Engineer: The binder covers a largely hydrophobic strand surface, with charged loops around it, on an NAD(P)-binding domain-containing protein from Finegoldia magna.

Target sequence: MNKLCFIGAGNMGSAMISGVVNANIIDANKICVSNKSAGKLIDLNQKLKVNTTTDNKKASENSDVVILAVEPHIIPLVLEEIKDNINKETIVISVAAGVTISDIEKITGTDRKILRVMPNTPCLVGEGMSAICPKKI

Starting 63-residue minibinder: MYEFRYDDLTIRVVRKDGRNRLVLSAPNLGPVAVFPASQVYVYVQDDETPVAPPNGVPIERRR

Folding the sequences together gives this model.
Amino acid sequence: MNKLCFIGAGNMGSAMISGVVNANIIDANKICVSNKSAGKLIDLNQKLKVNTTTDNKKASENSDVVILAVEPHIIPLVLEEIKDNINKETIVISVAAGVTISDIEKITGTDRKILRVMPNTPCLVGEGMSAICPKKI
Amino acid sequence: MYEFRYDDLTIRVVRKDGRNRLVLSAPNLGPVAVFPASQVYVYVQDDETPVAPPNGVPIERRR
């Protein structure tokens, strides 16, 4: 399956999605975006032609990569919702501040591919330091 | 150019338009995420920090 999932269409999520679509890096029809608010999804679908849904399970199923771009306190709720619906090969990428790999593992178990990316500032600033924290495989 | 691999993800720092960018790529999808980055730091899971330090360790160069 060749599918990229974004969960969360706030400022960070929208910027990331726009970045990969507008550069013609990935075909927009391979992207599915979920968000609790349908209004932001309508904008993304109309402007970028990405697939959208309000159902996190539907967005993430059969994805090669799931990017969690929700606020930190929402991360546990999303993980509980999707953990049994994503394939074991799926790589989960989180950009949430303050949510460690250990926090994620408490919900998903330790047999999950997890990468944490910590941009120094929201991804719209041209200069910054980013940190990555890969989970041991 | 610096490169790190996590499973099938390739994580690179590339220079475009005079600025460094962190690019994450997956097989059969290509680039899936791009972040602005002047420097990129890699942390070991057991030493994880919630926020990036200003002088962390850069991505190790592949030889």

Analyst: All structures and binding effects here are computed, not measured. Mutated residues are the binder's, and the partners they touch are the target's. Each variant is compared with the current lead, initially the starting design.

Engineer: Binder Phe35 rests on target Met16, Val95, Val117 and Pro119; Ile59 grazes Ile132. Phenylalanine 35 to histidine with isoleucine 59 to leucine: keep or toss?

Analyst: Toss; predicted binding worsens sharply, with no reliable pose. Polar histidine probably suits that greasy patch poorly, though both mutations could contribute.

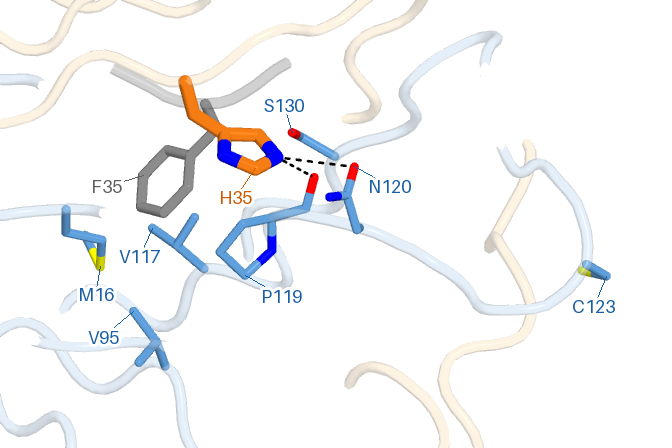
Phenylalanine 35 to histidine near target Met16, Val95 and Val117, with old side chains gray, new ones orange and target residues blue. Each close-up shows one of several predicted models, with close polar atoms joined by dashes; the discussion ignores those that don't recur across predictions.

Engineer: Ala26 brushes target Val65; Asp47 has no lasting contact. If we introduce alanine 26 to histidine and aspartate 47 to serine, should we expect improvement?

Analyst: Yes, improvement is expected, and this becomes the current lead. His26 lies against Asp64 and Val65, and binder Leu29 gains Leu4 and Val65. Ser47 stays uninvolved, so fuller packing around the histidine is the likelier explanation.

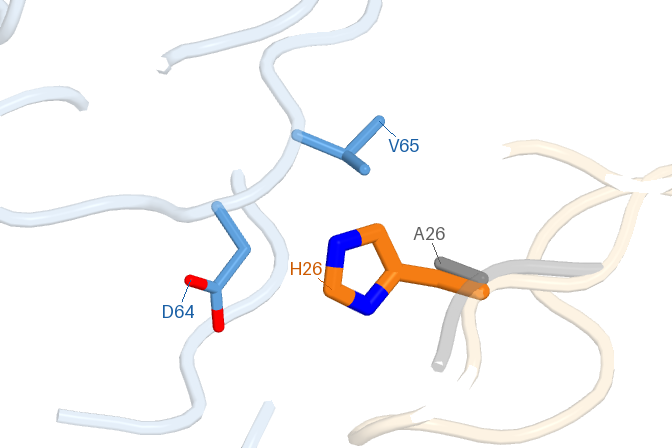
Alanine 26 to histidine, beside target Asp64 and Val65.

Engineer: Pro36 touches target Gly128, Gln39 touches Met129, and both hydrogen-bond through their backbones to Ser130. Would proline 36 to asparagine with glutamine 39 to glutamate destabilise the complex?

Analyst: No, predicted stability stays about the same, so the lead stands. Asn36 makes only glancing contact, but Glu39 keeps its backbone bond, which may matter more than either side chain.

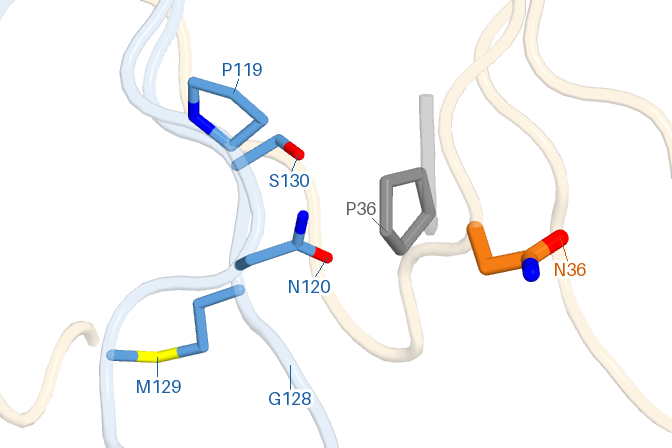
Proline 36 to asparagine, near target Asn120, Gly128 and Ser130.

Engineer: Asp7 touches target Ile91 and forms a salt bridge with Lys113. Should aspartate 7 to alanine, plus proline 36 to glutamate at the Gly128 contact, enter affinity maturation?

Analyst: Optional; predicted binding is essentially unaffected, and we keep the lead. Ala7 still touches both partners, while Glu36 skims Asn120 and Ser130. The salt bridge looks dispensable, perhaps because water competes for those charges.

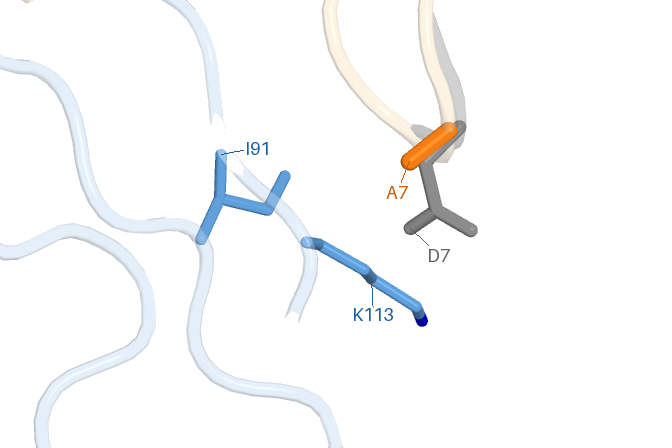
Aspartate 7 to alanine, beside target Ile91 and Lys113.

Engineer: Tyr6 nestles among target residues including Ile91, Leu115 and Pro134, hydrogen-bonding to the Ile114 and Lys135 backbones. Leu22 touches Ile132. Is tyrosine 6 to asparagine with leucine 22 to tryptophan neutral?

Analyst: No, it's predicted to be strongly detrimental. Asn6 retains only Pro134, and Trp22 finds no stable partner. Asparagine is probably too small to replace the ring.

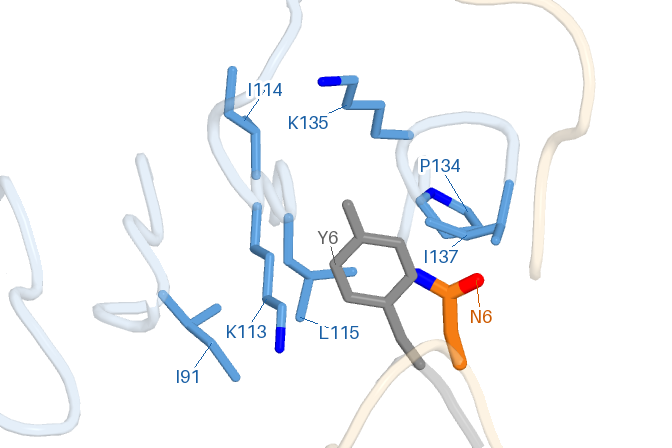
Tyrosine 6 to asparagine, among target Ile91, Ile114, Leu115 and Pro134.

Engineer: Gln45 touches target Ile101 and Lys135 and hydrogen-bonds to Glu105 and Lys136. Glutamine 45 to serine, with tyrosine 6 to phenylalanine in that same pocket: keep or toss?

Analyst: Toss; modelled binding worsens. Phe6 preserves the packing but lacks the hydrogen-bonding hydroxyl, and Ser45 merely grazes Cys133. Lost hydrogen bonds at either site could explain it.

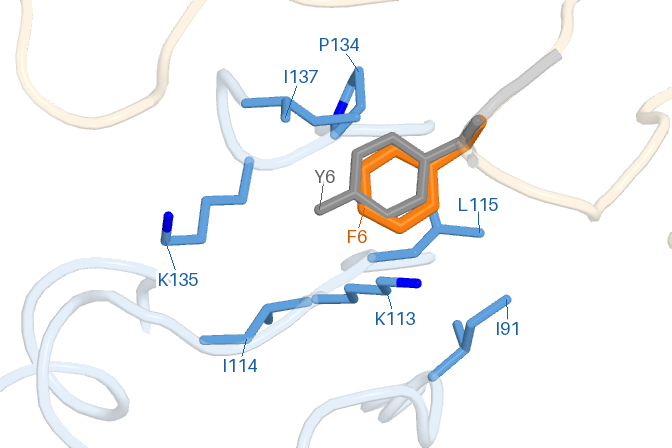
Tyrosine 6 to phenylalanine, near target Ile114, Leu115 and Lys135.

Engineer: Leu9 sits on target Ile91 and Ile93; Leu29's partners include Leu4, Ile26 and Val65. Should we expect improvement from leucine 9 to threonine and leucine 29 to asparagine?

Analyst: No, expect a steep decline, with no dependable pose. Both put polar groups against hydrophobic surfaces, where shedding water is probably costly.

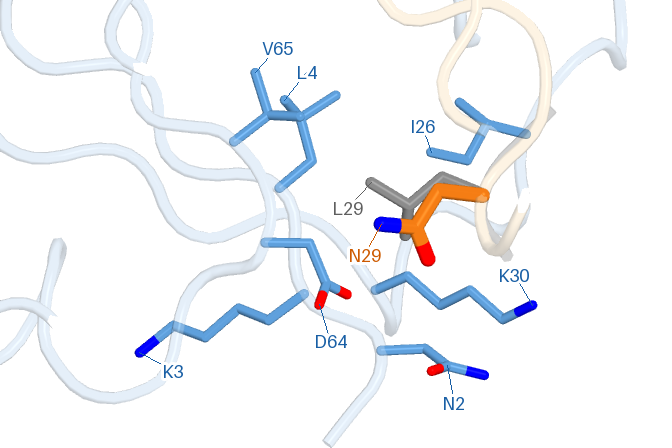
Leucine 29 to asparagine, overlaid on the earlier pose near target Leu4, Ile26 and Val65.

Engineer: His26 contacts target Asp64 and Val65; Gln39 contacts Met129 and Ser130. Would histidine 26 to alanine with glutamine 39 to histidine destabilise the complex?

Analyst: Yes, it's predicted to be less stable. His39 keeps the backbone bond but loses Met129. Ala26 hardly reaches Val65, and binder Leu29 loses Leu4 and Val65, reversing its earlier gain. That suggests His26 supports neighbouring packing.

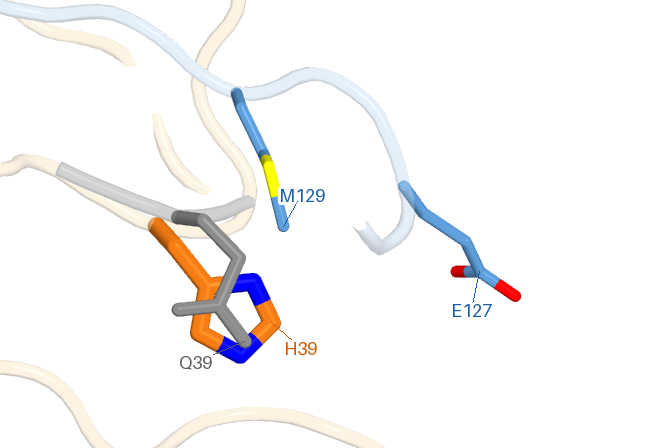
Glutamine 39 to histidine, near target Glu127 and Met129.

Engineer: Should leucine 29 to asparagine, at the target's Leu4 patch, enter maturation with glutamine 45 to glutamate, at the Glu105 hydrogen bond?

Analyst: No; the pair is predicted to undermine binding severely, and no credible pose emerges. Asn29 is common to two such results, making it suspect, though Glu45 might also repel Glu105.

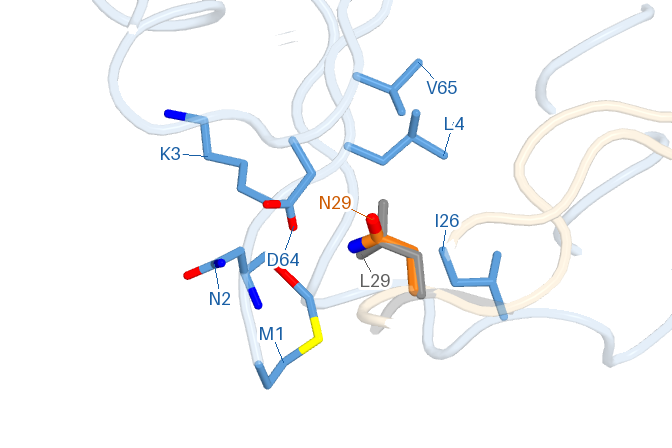
Leucine 29 to asparagine, near target Leu4, Ile26 and Val65.

Engineer: Neither Tyr2 nor Pro27 touches the target consistently. Is tyrosine 2 to serine with proline 27 to arginine neutral?

Analyst: No, it's predicted to be highly beneficial, and becomes the current lead. Neither new residue makes lasting contact, but the pose shifts. Binder Leu9 gains Leu115, Arg21 forms a salt bridge with Glu127, and the strand carrying Tyr41 now pairs with target Arg116 and Met118 instead of Ser130 and Ile132. The contacts don't explain how these mutations cause that.

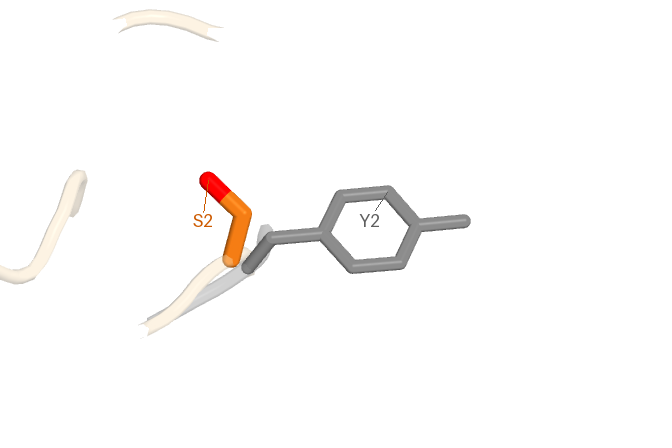
Tyrosine 2 to serine, with no target residue close enough to draw.

Engineer: Gln39 now bonds backbone to backbone with target Asn120; Tyr41 does so with Met118 and leans on both. Glutamine 39 to lysine with tyrosine 41 to isoleucine: keep or toss?

Analyst: Toss; predicted binding is far worse. The pose moves, Lys39 disengages and Ile41 meets Ile132. Both backbone bonds disappear, so these side chains may help hold the strand pairing in place.

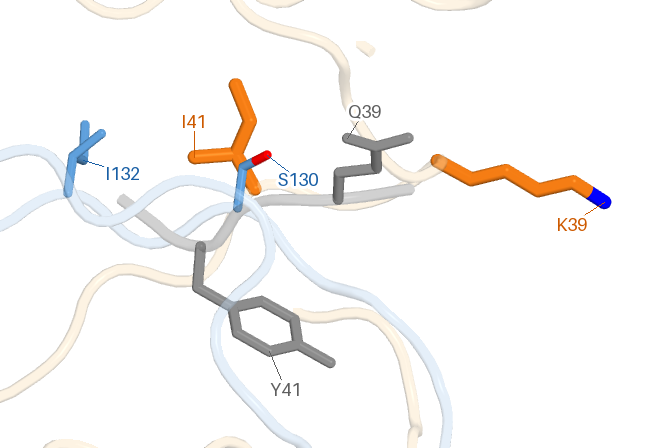
Glutamine 39 to lysine and tyrosine 41 to isoleucine near target Ser130 and Ile132, with the old binder overlaid on the new pose.

Engineer: Val32 touches target Leu4; Val40 touches Val117 and Leu124. Should we expect improvement from valine 32 to tryptophan and valine 40 to phenylalanine?

Analyst: No, expect a large decline. Trp32 adds Ile26, Val65, Ile67 and Ile93, and Phe40 trades Leu124 for Pro119. But binder Leu9 loses Ile91 and Ile93, and Ile11 loses Leu115. The bulky rings probably displace existing packing.

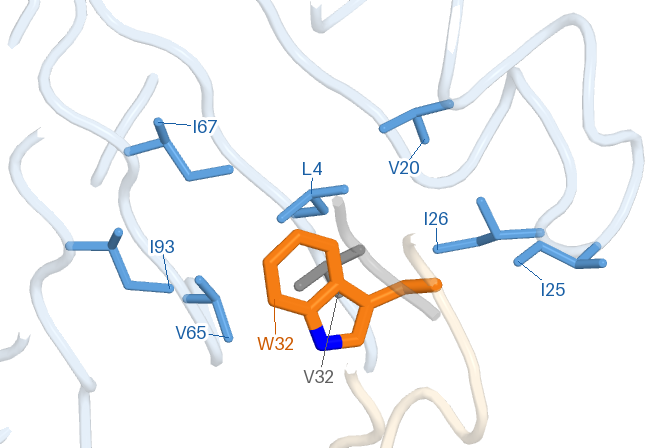
Valine 32 to tryptophan, among target Leu4, Ile26, Ile67 and Ile93.

Engineer: Val42 rests on target Leu115; Gln45 now only brushes Ile101. Would valine 42 to serine with glutamine 45 to phenylalanine destabilise the complex?

Analyst: Yes, substantially, in the prediction. The binder repositions, leaving Ser42 grazing Ile132 and Phe45 grazing Cys133. Losing hydrophobic cover over Leu115 is a plausible cause.

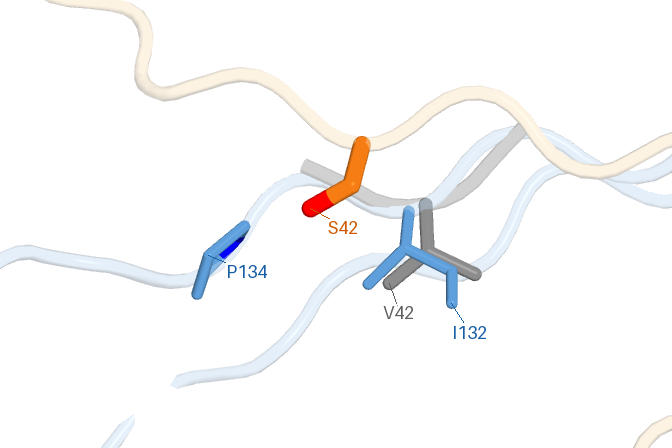
Valine 42 to serine near target Ile132 and Pro134, with the old binder overlaid on the new pose.

Engineer: Tyr6 now touches target Lys113 and Ile114, bonding to the latter's backbone; Tyr41 covers Met118 and Asn120. Should tyrosine 6 to methionine with tyrosine 41 to lysine enter maturation?

Analyst: No; predicted binding suffers badly. Met6 adds Leu115 but cannot make the hydroxyl's bond. Lys41 keeps its backbone bond yet stops packing against Met118. Either tyrosine could be the important loss.

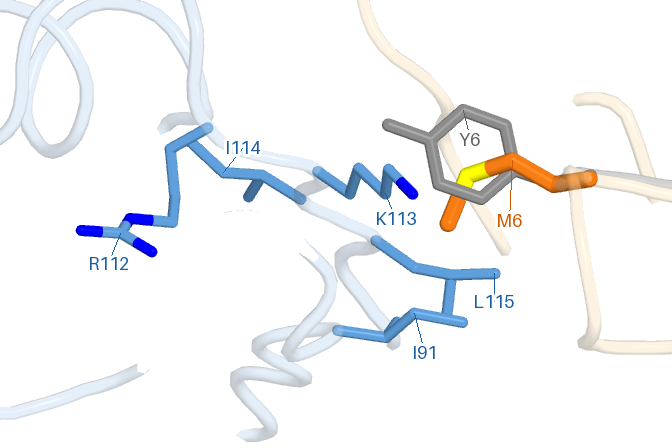
Tyrosine 6 to methionine, near target Lys113, Ile114 and Leu115.

Engineer: With His26 against target Asp64 and Val65, and Gln39 paired with Asn120, is histidine 26 to alanine plus glutamine 39 to asparagine neutral?

Analyst: No, it's predicted to be very detrimental, leaving no trustworthy pose. That fits a role for His26, although position 39 again changes alongside it.

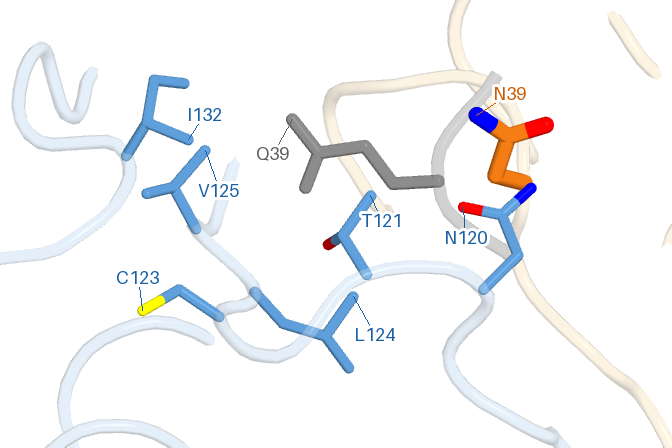
Glutamine 39 to asparagine, overlaid on the earlier pose near target Asn120 and Leu124.

Engineer: Val34 touches target Glu127. Valine 34 to leucine, with histidine 26 to valine at the Asp64 and Val65 contact: keep or toss?

Analyst: Toss; computed binding drops steeply. Val26 swaps Asp64 for Ile91, Leu34 turns to Gly19 and Ile25, and binder Tyr6 loses Ile114. The new hydrophobic contacts apparently fail to compensate.

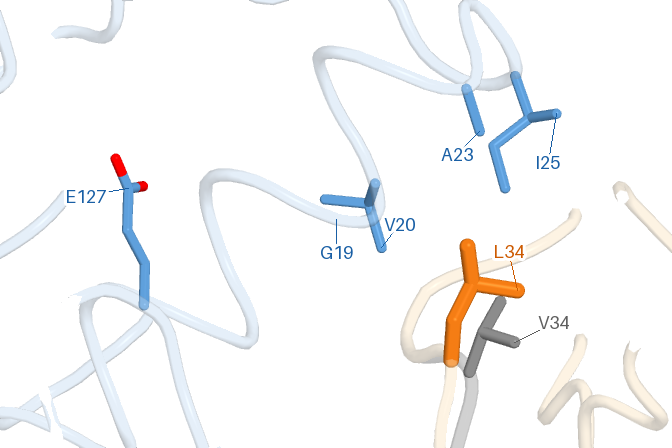
Valine 34 to leucine, near target Gly19, Ile25 and Glu127.

Engineer: Which design comes out best overall?

Analyst: The one carrying tyrosine 2 to serine, alanine 26 to histidine, proline 27 to arginine and aspartate 47 to serine. It is predicted to bind far better than the start, with a confidently modelled interface.

Final sequence: MSEFRYDDLTIRVVRKDGRNRLVLSHRNLGPVAVFPASQVYVYVQDSETPVAPPNGVPIERRR

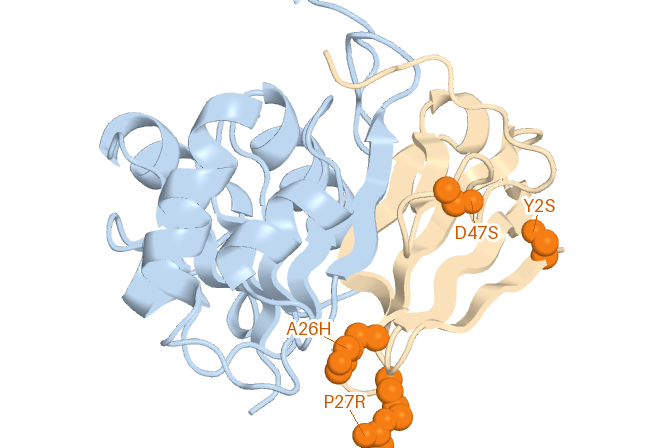
The final complex, with the target pale blue, the binder pale orange and side chains differing from the start as orange spheres.

Engineer: What does this target want from a binder?

Analyst: The predictions favor moderately sized hydrophobic side chains at binder positions 9, 29, 32, 40 and 42, covering target Leu4, Val65, Ile93, Leu115 and Val117, with Phe35 over Met16. They favor His26 beside Asp64, Tyr6 bonding to Ile114, and a strand paired along Arg116 to Asn120, with Tyr41 against Met118. Binder positions 7 and 36 look tolerant, at least in the earlier pose.

They disfavor polar replacements on the hydrophobic patches and large rings at 32 and 40 together. Since every variant changes two residues, these individual preferences remain inferences.